The starting design is an antibody Fv against a BolA family transcriptional regulator from Hahellaceae. Its heavy-chain CDR3 hydrogen-bonds along the target's strand edge, while the light-chain loops set aromatic rings against the neighbouring sheet and loop. All structures and effects here come from a prediction model and may not reflect real binding.

Target: MNLNQLKARQDELQHINIITNEGDIYLVEAAFADHTELLVNDNGSPRTYAGVYHVKESLESLRIPAYKLVFDSPYEEI

Starting design: VH: QVQLVQSGSEVKKPGASVTVSCKASGYTFTRFAIHWVRQAPGQGLEWIGWIDPDDGKTNYGQKFEDRVSMTRETSISTAYMELRSLRSDDTAVYYCLTILGINLLMIPYWGQGTLVTVSS VL: DIQMTQSPSTLSASVGDRVTITCRASQTVYFFLAWYQQKPGKAPNILIYKAKSLKNGVPARFSGGGSGTEFTLTISGLQPDDFATYYCQQLFDTPFTFGQGTKVEIK

Co-folded model of the target and the binder:
């Protein structure tokens, strides 16, 4: 979903996942009751951020219940 | 179940136009871009362009900018691609696809393809 | 545009072989890479999302590797059903470009 669609659905939102692999880019997932949706640009490409601060700044006008920082792991948490 | 259903195959003469339709179901049509791709016989996959079904904004590959038009009808969840001034090297299978970002995945869903044959 | 370069273009192999296909991007696509299998007259079938994540129902002999600019698809113990053409596609920035394809043929 893009930012406008997230705004329209923010009352269904359970939390935001902020996802990074090596700390060079950050991705955003909107978590709903039964699935998550990646935040994308209007063209469908992933929306990327330089850091957690930039994500929170981008979403500051929304009512975000919680943020979770997630590191991409192939099979288990460390 | 996400599904993209395309219009049937077409035979055209050089200089004609063709329009391929792509009807979406199983997801909210306006939330995800529709991309168009083609494959000439025995060749690889070539990206043509995309449309945002929400506002109708388009972006076309430079090769196609002068000859392609992409539109949609949101009330019937259908995207359209028109290719004008057809040449024999436009003979290909044309695909629509959409890409859903669900559960940390970018998940592509493909239409079944539409064969367009351009011959004298 | 992000150029995707696939190698080899054609690969001859026998049942039971281990084969590796390489895909290189002209700039980083991070982990936004998909692998497809295509058989004649059919649309491409997704095998791998996110460079390494196997689609449910795809046999475990398929595996993806790499990130950034260099990616691999490996088939460990090639089966008769695996003789097909394979494509990579980057999903990081539009246009979502494809590799040229690798045809895996029976020796």
């Amino acid at each position: 979903m893009n930012l406008n669609q997230l705004k329209a659905r923010q009352d269904e939102l359970q939390h935001i996942n902020i996802i990074t692999n090596e700390g060079d880019i950050y991705l955003v997932e909107a978590a709903f009751a039964d699935h998550t949706e990646l935040l994308v640009n209007d063209n469908g490409s992933p929306r990327t951020y330089a850091g957690v601060y930039h994500v929170k700044e981008s979403l500051e006008s929304l009512r975000i219940p919680a943020y979770k920082l997630v590191f991409d792991s192939p099979y288990e948490e460390i | 179940q996400v599904q993209l259903v395309q219009s049937g195959s077409e035979v055209k003469k050089p200089g004609a136009s063709v329009t391929v339709s792509c009807k979406a179901s199983g997801y909210t049509f306006t939330r995800f871009a529709i991309h168009w791709v083609r494959q000439a016989p025995g060749q690889g996959l070539e990206w043509i362009g995309w449309i945002d079904p929400d506002d109708g904004k388009t972006n076309y590959g430079q090769k196609f900018e002068d000859r392609v038009s992409m539109t949609r009808e949101t009330s019937i969840s259908t995207a359209y691609m028109e290719l004008r001034s057809l040449r024999s090297d436009d003979t290909a299978v044309y695909y629509c696809l959409t890409i859903l970002g669900i559960n940390l995945l970018m998940i592509p869903y493909w239409g079944q393809g539409t064969l367009v044959t351009v011959s004298s | 545009d992000i150029q995707m370069t696939q190698s080899p273009s054609t690969l001859s192999a026998s049942v039971g072989d281990r084969v590796t296909i390489t895909c290189r991007a002209s700039q980083t696509v991070y982990f936004f890479l998909a692998w497809y299998q295509q058989k004649p007259g059919k649309a491409p079938n997704i095998l791998i999302y996110k460079a390494k994540s196997l689609k449910n129902g795809v046999p475990a002999r398929f595996s993806g590797g790499g990130s950034g600019t260099e990616f691999t698809l490996t088939i460990s113990g090639l089966q008769p059903d695996d003789f097909a053409t394979y494509y990579c596609q980057q999903l990081f920035d539009t246009p979502f470009t494809f590799g040229q394809g690798t045809k895996v043929e029976i020796k």

Numbering runs sequentially along each chain. Swapped residues are the antibody's, and their contact partners are the target's.

## Step 1

Heavy-chain p.Arg31Leu + p.Gly101Asn + p.Leu104Ile alters contacts with target Gln5 and Arg9, the Leu38 backbone, and Ile19 and Glu29, respectively. Introduced into the starting baseline, it produces a predicted loss in binding. Asn101 and Ile104 keep their backbone bonds and pack on Leu38, but Leu31 only grazes Arg9, so lost helix contact may contribute.

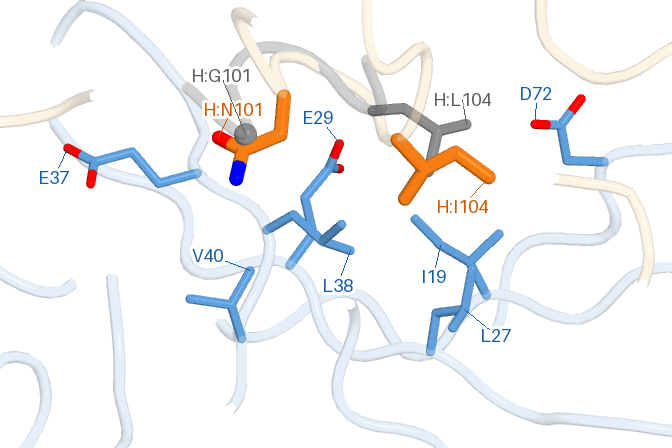
Heavy-chain p.Leu104Ile + p.Gly101Asn near target Ile19, Glu29 and Leu38, with old side chains gray, new ones orange and target residues blue. Dashes in these pictures mark polar contacts in a single prediction; the description keeps to bonds found in a majority of the models.

## Step 2

Heavy-chain p.Ala33Gly joins light-chain p.Phe31Tyr + p.Phe92Glu + p.Thr94Asn. Ala33 grazes target Asp42 and Asn43; the others touch Leu27, Thr48 and Asn43, respectively. With these in place, the modelled target is engaged worse than by the baseline. Tyr31 adds Ile25, but Glu92 leaves Thr48 and heavy-chain Asn103 loses bonds to Thr36, perhaps the greater cost.

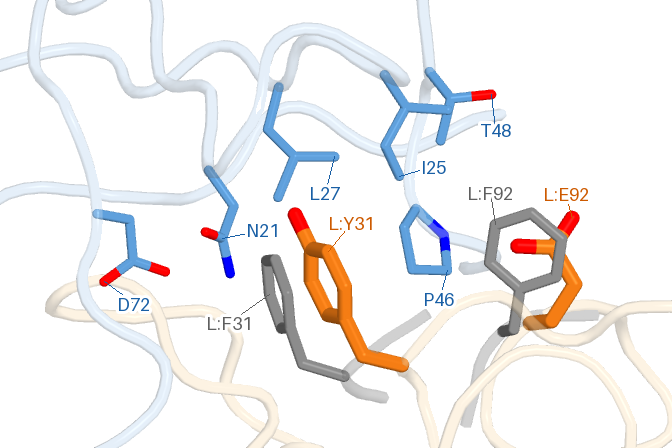
Light-chain p.Phe31Tyr + p.Phe92Glu near target Ile25, Leu27 and Thr48.

## Step 3

Heavy-chain p.Leu104Phe and light-chain p.Leu91Lys + p.Phe92Val replace residues against target Ile19 and Glu29, near Pro46, and on Thr48. The complex is predicted to bind far less tightly than the baseline. No reliable pose emerges, so contacts cannot explain why.

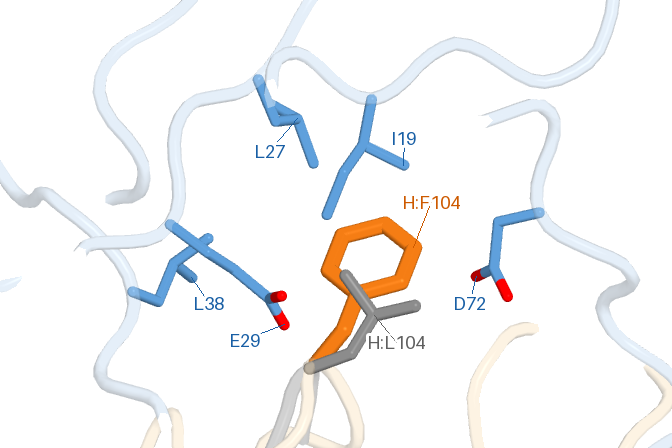
Heavy-chain p.Leu104Phe with target Ile19, Leu27 and Glu29.

## Step 4

Light-chain p.Phe31Lys + p.Thr94Val + p.Phe96Trp changes the partners of target Leu27, Asn43 and Ser45. Taken together, the swaps appear to favor predicted binding and enter the baseline. Lys31 forms a salt bridge with Asp72, Val94 still covers Asn43 without the hydrogen bond, and Trp96 lies on Gly44. Positive charge plausibly suits this acidic patch.

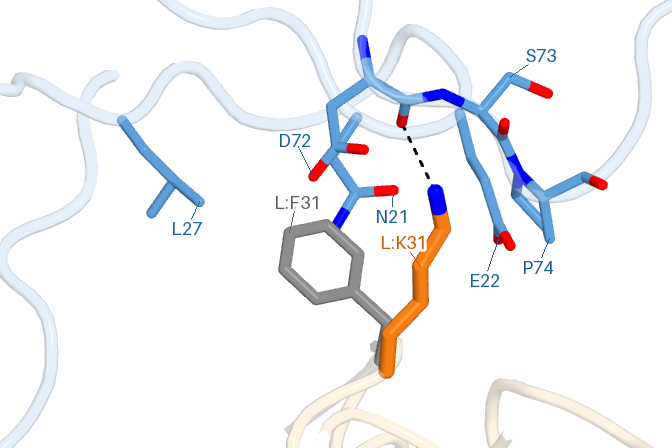
Light-chain p.Phe31Lys with target Asn21, Leu27 and Asp72.

## Step 5

Heavy-chain p.Arg31His + p.Asp54Glu + p.Asn103Phe accompanies light-chain p.Phe32Trp. Arg31 meets target Arg9, Asp54 is free, Asn103 bonds to Thr36, and Phe32 covers Leu27 and Pro46. The set produces a large computed loss in binding. Glu54 reaches Gln5, but Phe103 cannot make asparagine's side-chain bond and Trp32 leaves Pro46; either could matter.

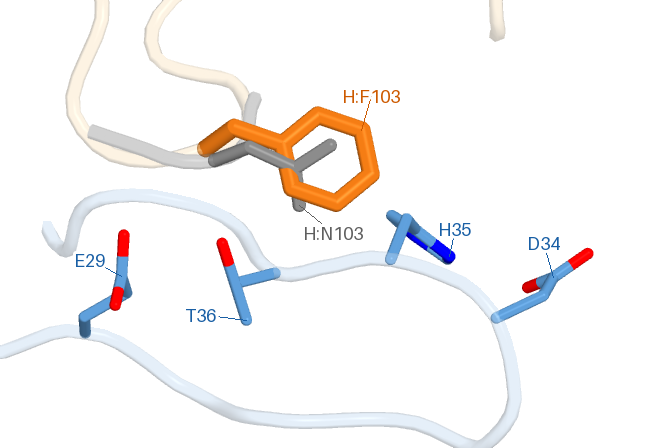
Heavy-chain p.Asn103Phe beside target His35 and Thr36.

## Step 6

Heavy-chain p.Ile102Thr changes the residue on target His35, while light-chain p.Lys31Phe + p.Val94Thr reverts the partners of Asp72 and Asn43. The target is now expected to be engaged far worse than by the baseline. Thr102 bonds to the Thr36 backbone as heavy-chain Asn103 loses bonds there, and Phe31 trades the salt bridge for Leu27 packing. Both losses are plausible causes.

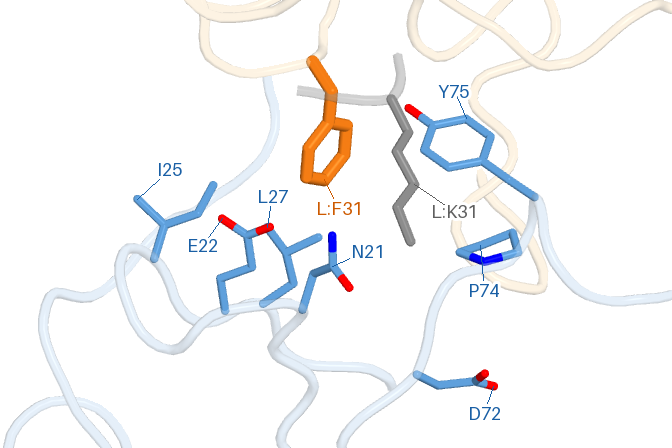
Light-chain p.Lys31Phe with target Leu27 and Asp72.

## Step 7

Heavy-chain p.Phe32Tyr + p.Gly101Tyr comes with light-chain p.Tyr30Asn + p.Leu91Phe. Phe32 and Leu91 skim target Glu37 and Pro46, Gly101 bonds to the Leu38 backbone, and Tyr30 touches Asp24 and Ile25. The complex is predicted to bind more tightly and becomes the baseline. Tyr101 keeps the backbone bond, packs on Leu38, Val40 and Gly44, and hydrogen-bonds to the Gly44 backbone. It probably fills space that glycine leaves empty; the other new residues touch only lightly.

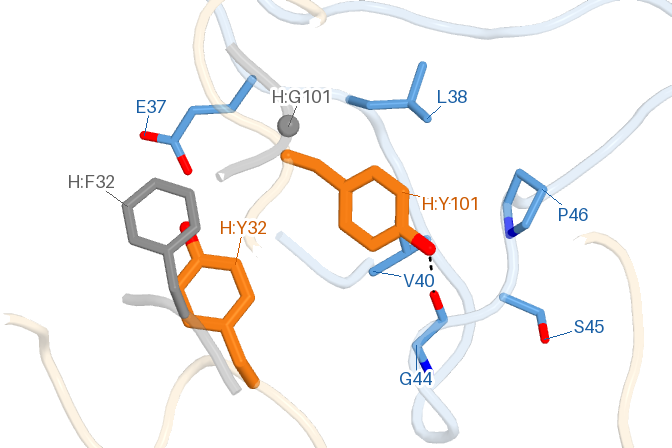
Heavy-chain p.Gly101Tyr + p.Phe32Tyr with target Glu37, Leu38, Val40 and Gly44.

## Step 8

Heavy-chain p.Arg31Ser + p.Asp52Asn + p.Asp55Ser + p.Ile102Arg removes an arginine near target Arg9, two aspartates near Asp42, and an isoleucine on His35. As a group, the swaps appear binding-neutral in the model, and the baseline stays. Asn52 bonds to the Asp42 backbone and Arg102 packs on His35 and Glu37. Weaker Gln5 contact from Ser31 may offset the reduced repulsion.

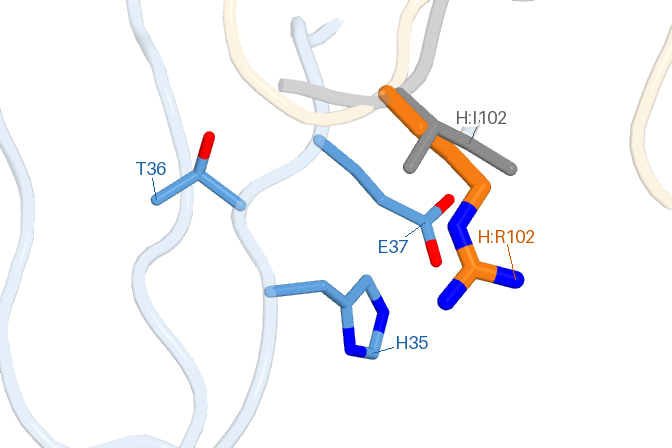
Heavy-chain p.Ile102Arg beside target His35 and Glu37.

## Step 9

Heavy-chain p.Ile102Gly + p.Leu104His replaces residues packed on target His35 and on Ile19 and Glu29. It produces no net change in predicted binding and is not kept. Both new residues make only glancing contact, and heavy-chain Tyr101 loses its Leu38 backbone bond. The contacts do not explain this tolerance.

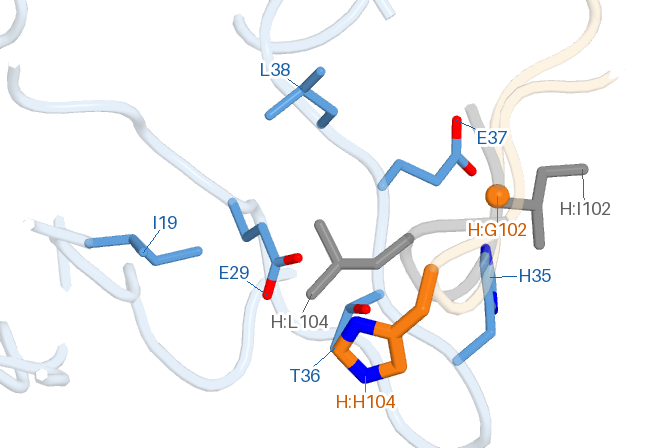
Heavy-chain p.Leu104His + p.Ile102Gly near target Glu29, His35 and Thr36.

## Step 10

Heavy-chain p.Asn103Pro and light-chain p.Phe92His change the partners of target His35 and Thr36, and of Pro46 and Thr48. With both in place, modelled engagement is far worse than the baseline's. The pose is uncertain, but proline lacks a backbone NH and would be expected to disrupt strand pairing.

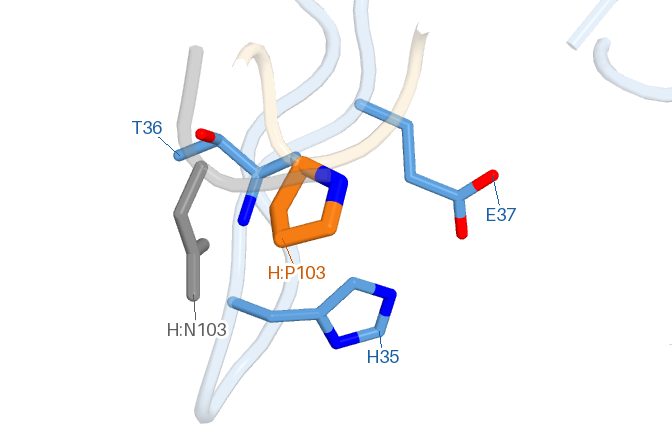
Heavy-chain p.Asn103Pro, overlaid on the baseline's pose, beside target His35 and Thr36.

## Step 11

Heavy-chain p.Lys57Pro + p.Tyr101Asn + p.Ile102Val joins light-chain p.Phe92Ser. The old residues respectively graze target Asp42, span Leu38 to Gly44, touch His35, and cover Pro46 and Thr48. The complex is computed to bind far less tightly. Val102 holds His35, but Pro57 loses contact, Ser92 merely brushes Ser45, and Asn101 falls short of Gly44, suggesting that tyrosine's reach matters.

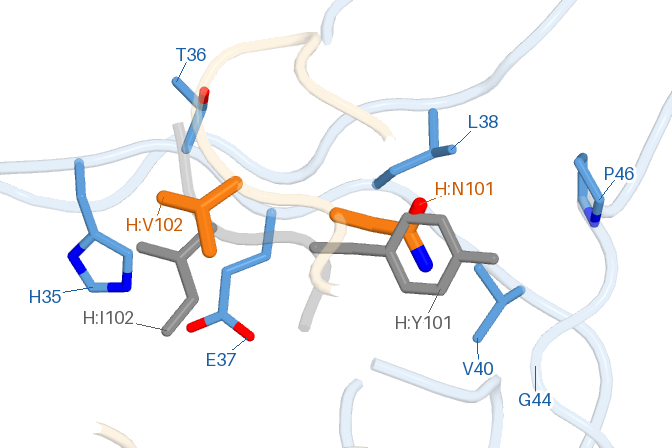
Heavy-chain p.Tyr101Asn + p.Ile102Val with target His35, Leu38, Val40 and Gly44.

## Step 12

Heavy-chain p.Asp52Arg + p.Leu104Pro changes residues facing target Asp42 and Ile19 and Glu29; light-chain p.Phe91Tyr + p.Asp93Ser changes two that skim Ser45. Together they appear to disfavor predicted binding strongly. Arg52 gains a salt bridge with Asp42, but Pro104 loses contact and neighbouring Asn103 loosens from His35 and Thr36. Proline may distort the loop.

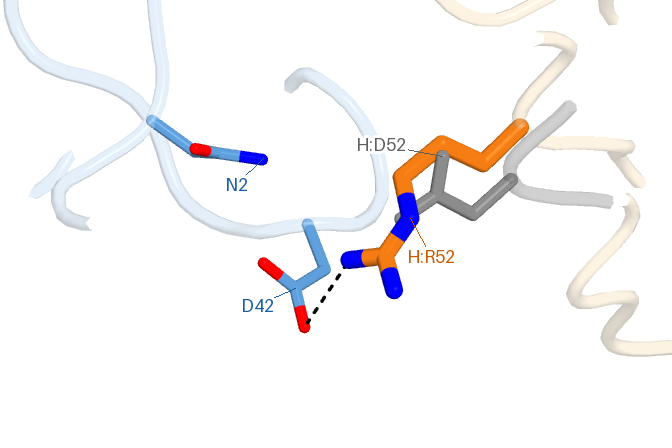
Heavy-chain p.Asp52Arg with target Asn2 and Asp42.

## Step 13

Heavy-chain p.Leu104His and light-chain p.Phe92Val replace residues on target Ile19 and Glu29, and on Pro46 and Thr48. The pair produces a predicted gain in binding and enters the baseline. His104 hydrogen-bonds to Glu29, Val92 just brushes Ser45, and heavy-chain Tyr101 gains Pro46. A donor plausibly suits that carboxylate, though both swaps appeared earlier in sets without a gain, so context matters.

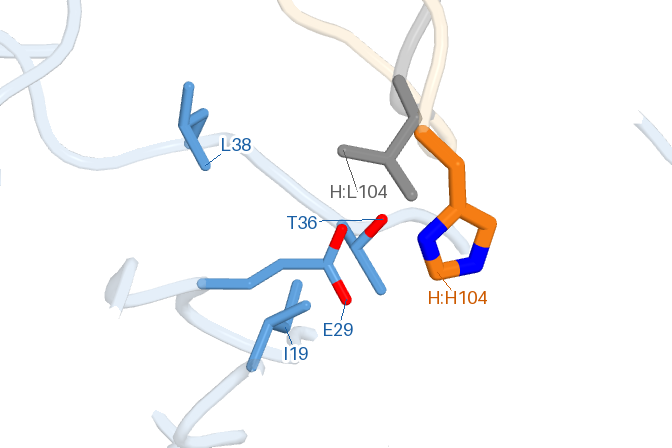
Heavy-chain p.Leu104His with target Ile19 and Glu29.

## Step 14

Heavy-chain p.Lys57Arg + p.Tyr101Leu + p.His104Met changes the partners of target Asp42, the Leu38–Pro46 stretch and Glu29; light-chain p.Ser53Val changes a free residue. With these in place, predicted engagement is far worse. Arg57 keeps the salt bridge, but the pose shifts and Leu101 and Met104 make only faint contact. Losing their predecessors' hydrogen bonds probably loosens the loop.

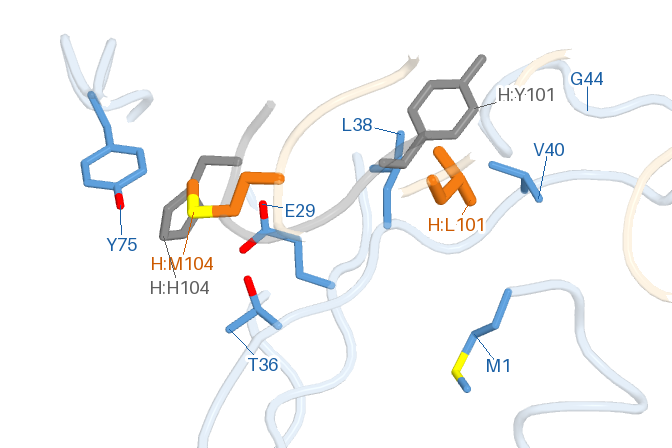
Heavy-chain p.Tyr101Leu + p.His104Met near target Glu29, Leu38 and Gly44.

## Step 15

Heavy-chain p.Thr30Leu and light-chain p.Phe91Leu + p.Val94Ala alter residues touching target Gln5, Ser45 and Pro46, and Asn43. The modelled complex binds far less tightly than the baseline. Leu30 and Ala94 retain their partners, but Leu91 only skims its own, and heavy-chain Tyr101 slips off Gly44. Smaller side chains may support this target loop poorly.

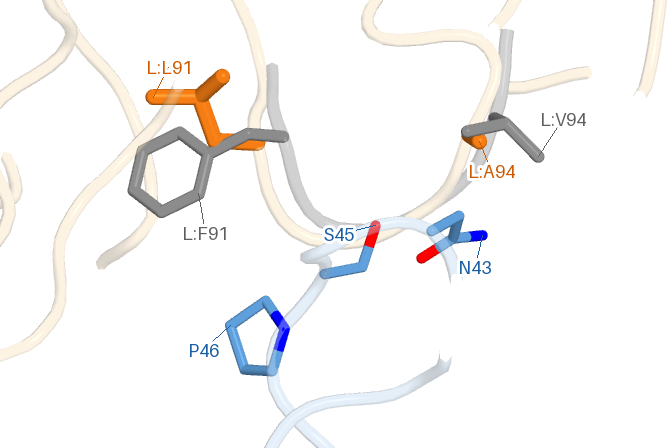
Light-chain p.Val94Ala + p.Phe91Leu with target Asn43, Ser45 and Pro46.

## Step 16

Heavy-chain p.Arg31Tyr + p.His35Tyr accompanies light-chain p.Asn30Arg + p.Lys52Arg. Arg31 packs on the target helix and pairs with Glu37, the antibody's His35 bonds to Asn43, Asn30 bonds to Asn21, and Lys52 is free. Collectively, the swaps appear strongly unfavorable for predicted binding. Tyr31 keeps the helix packing and Arg52 reaches Tyr75, but the Glu37 salt bridge and light-chain bonds to Asn21 vanish, a likely cost.

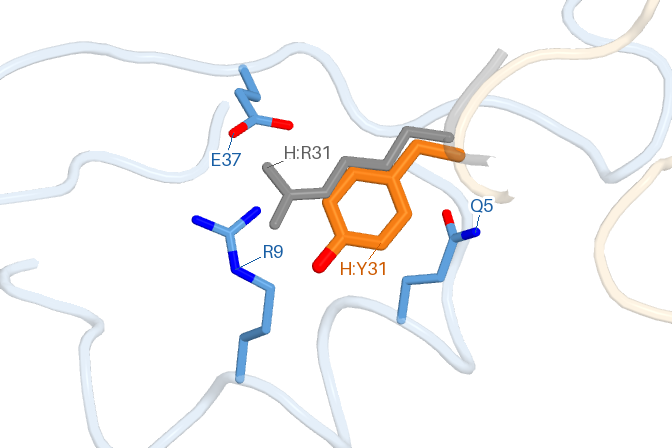
Heavy-chain p.Arg31Tyr with target Gln5, Arg9 and Glu37.

## Step 17

Heavy-chain p.Tyr32His joins light-chain p.Phe32His + p.Tyr49Arg. The tyrosines graze target Glu37 and Glu76, while Phe32 covers Ile25, Leu27, Pro46 and Thr48. The set produces a large computed loss in binding. Light-chain His32 keeps only Leu27 and Pro46, and packing on Gly44 disappears. A smaller, polar ring probably suits this largely hydrophobic patch less well.

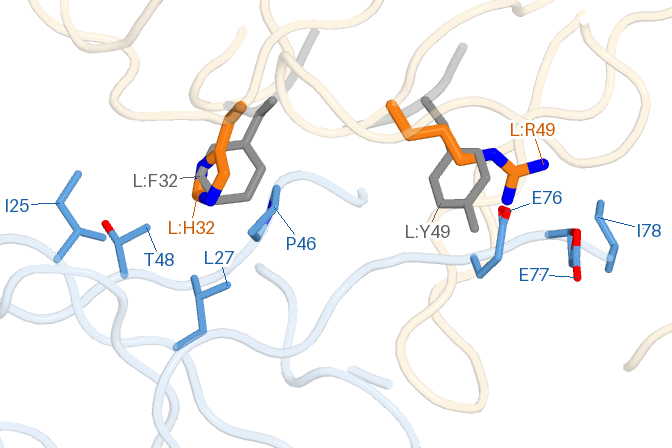
Light-chain p.Phe32His + p.Tyr49Arg near target Leu27, Pro46 and Glu76.

## What the target wants

The best design, from step 13, is predicted to bind far better than the start, with a confidently modelled interface. It carries heavy-chain p.Phe32Tyr + p.Gly101Tyr + p.Leu104His and light-chain p.Tyr30Asn + p.Phe31Lys + p.Leu91Phe + p.Phe92Val + p.Thr94Val + p.Phe96Trp.

Final design: VH: QVQLVQSGSEVKKPGASVTVSCKASGYTFTRYAIHWVRQAPGQGLEWIGWIDPDDGKTNYGQKFEDRVSMTRETSISTAYMELRSLRSDDTAVYYCLTILYINHLMIPYWGQGTLVTVSS VL: DIQMTQSPSTLSASVGDRVTITCRASQTVNKFLAWYQQKPGKAPNILIYKAKSLKNGVPARFSGGGSGTEFTLTISGLQPDDFATYYCQQFVDVPWTFGQGTKVEIK

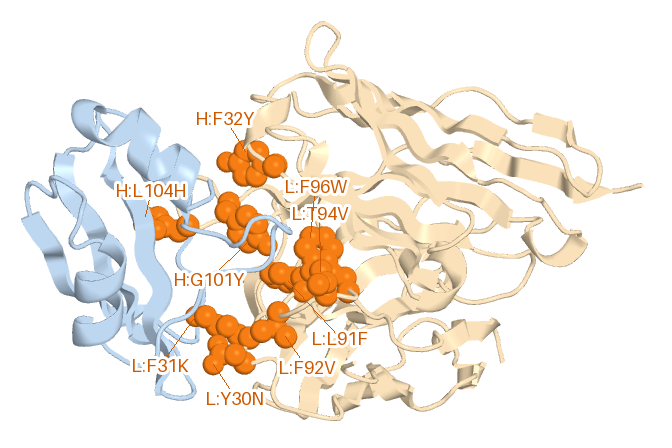
The final complex, with the target pale blue, the binder pale orange and side chains that differ from the start as orange spheres.

No swap was tested alone, so individual roles are inferred. On the heavy chain, the predictions favor Tyr101 reaching from target Leu38 to Gly44 and Pro46, Asn103 bonding to Thr36, and a donor such as His104 facing Glu29. Arg31 and Lys57 supply positive charge for Glu37 and Asp42, while position 102 seems more permissive.

On the light chain, they favor Phe32 over the target's Ile25–Leu27 patch, with Phe91, Val94 and Trp96 against the Asn43–Pro46 loop. Positions 30 and 31 suit polar side chains: Asn30 and Lys31 end up bonding to Asn21, though the lysine first pairs with Asp72.

The predictions argue against proline at heavy-chain 103 or 104, shrinking Tyr101, and replacing light-chain Phe32. An added salt bridge appears unlikely to compensate for loosening the strand pairing at target Thr36.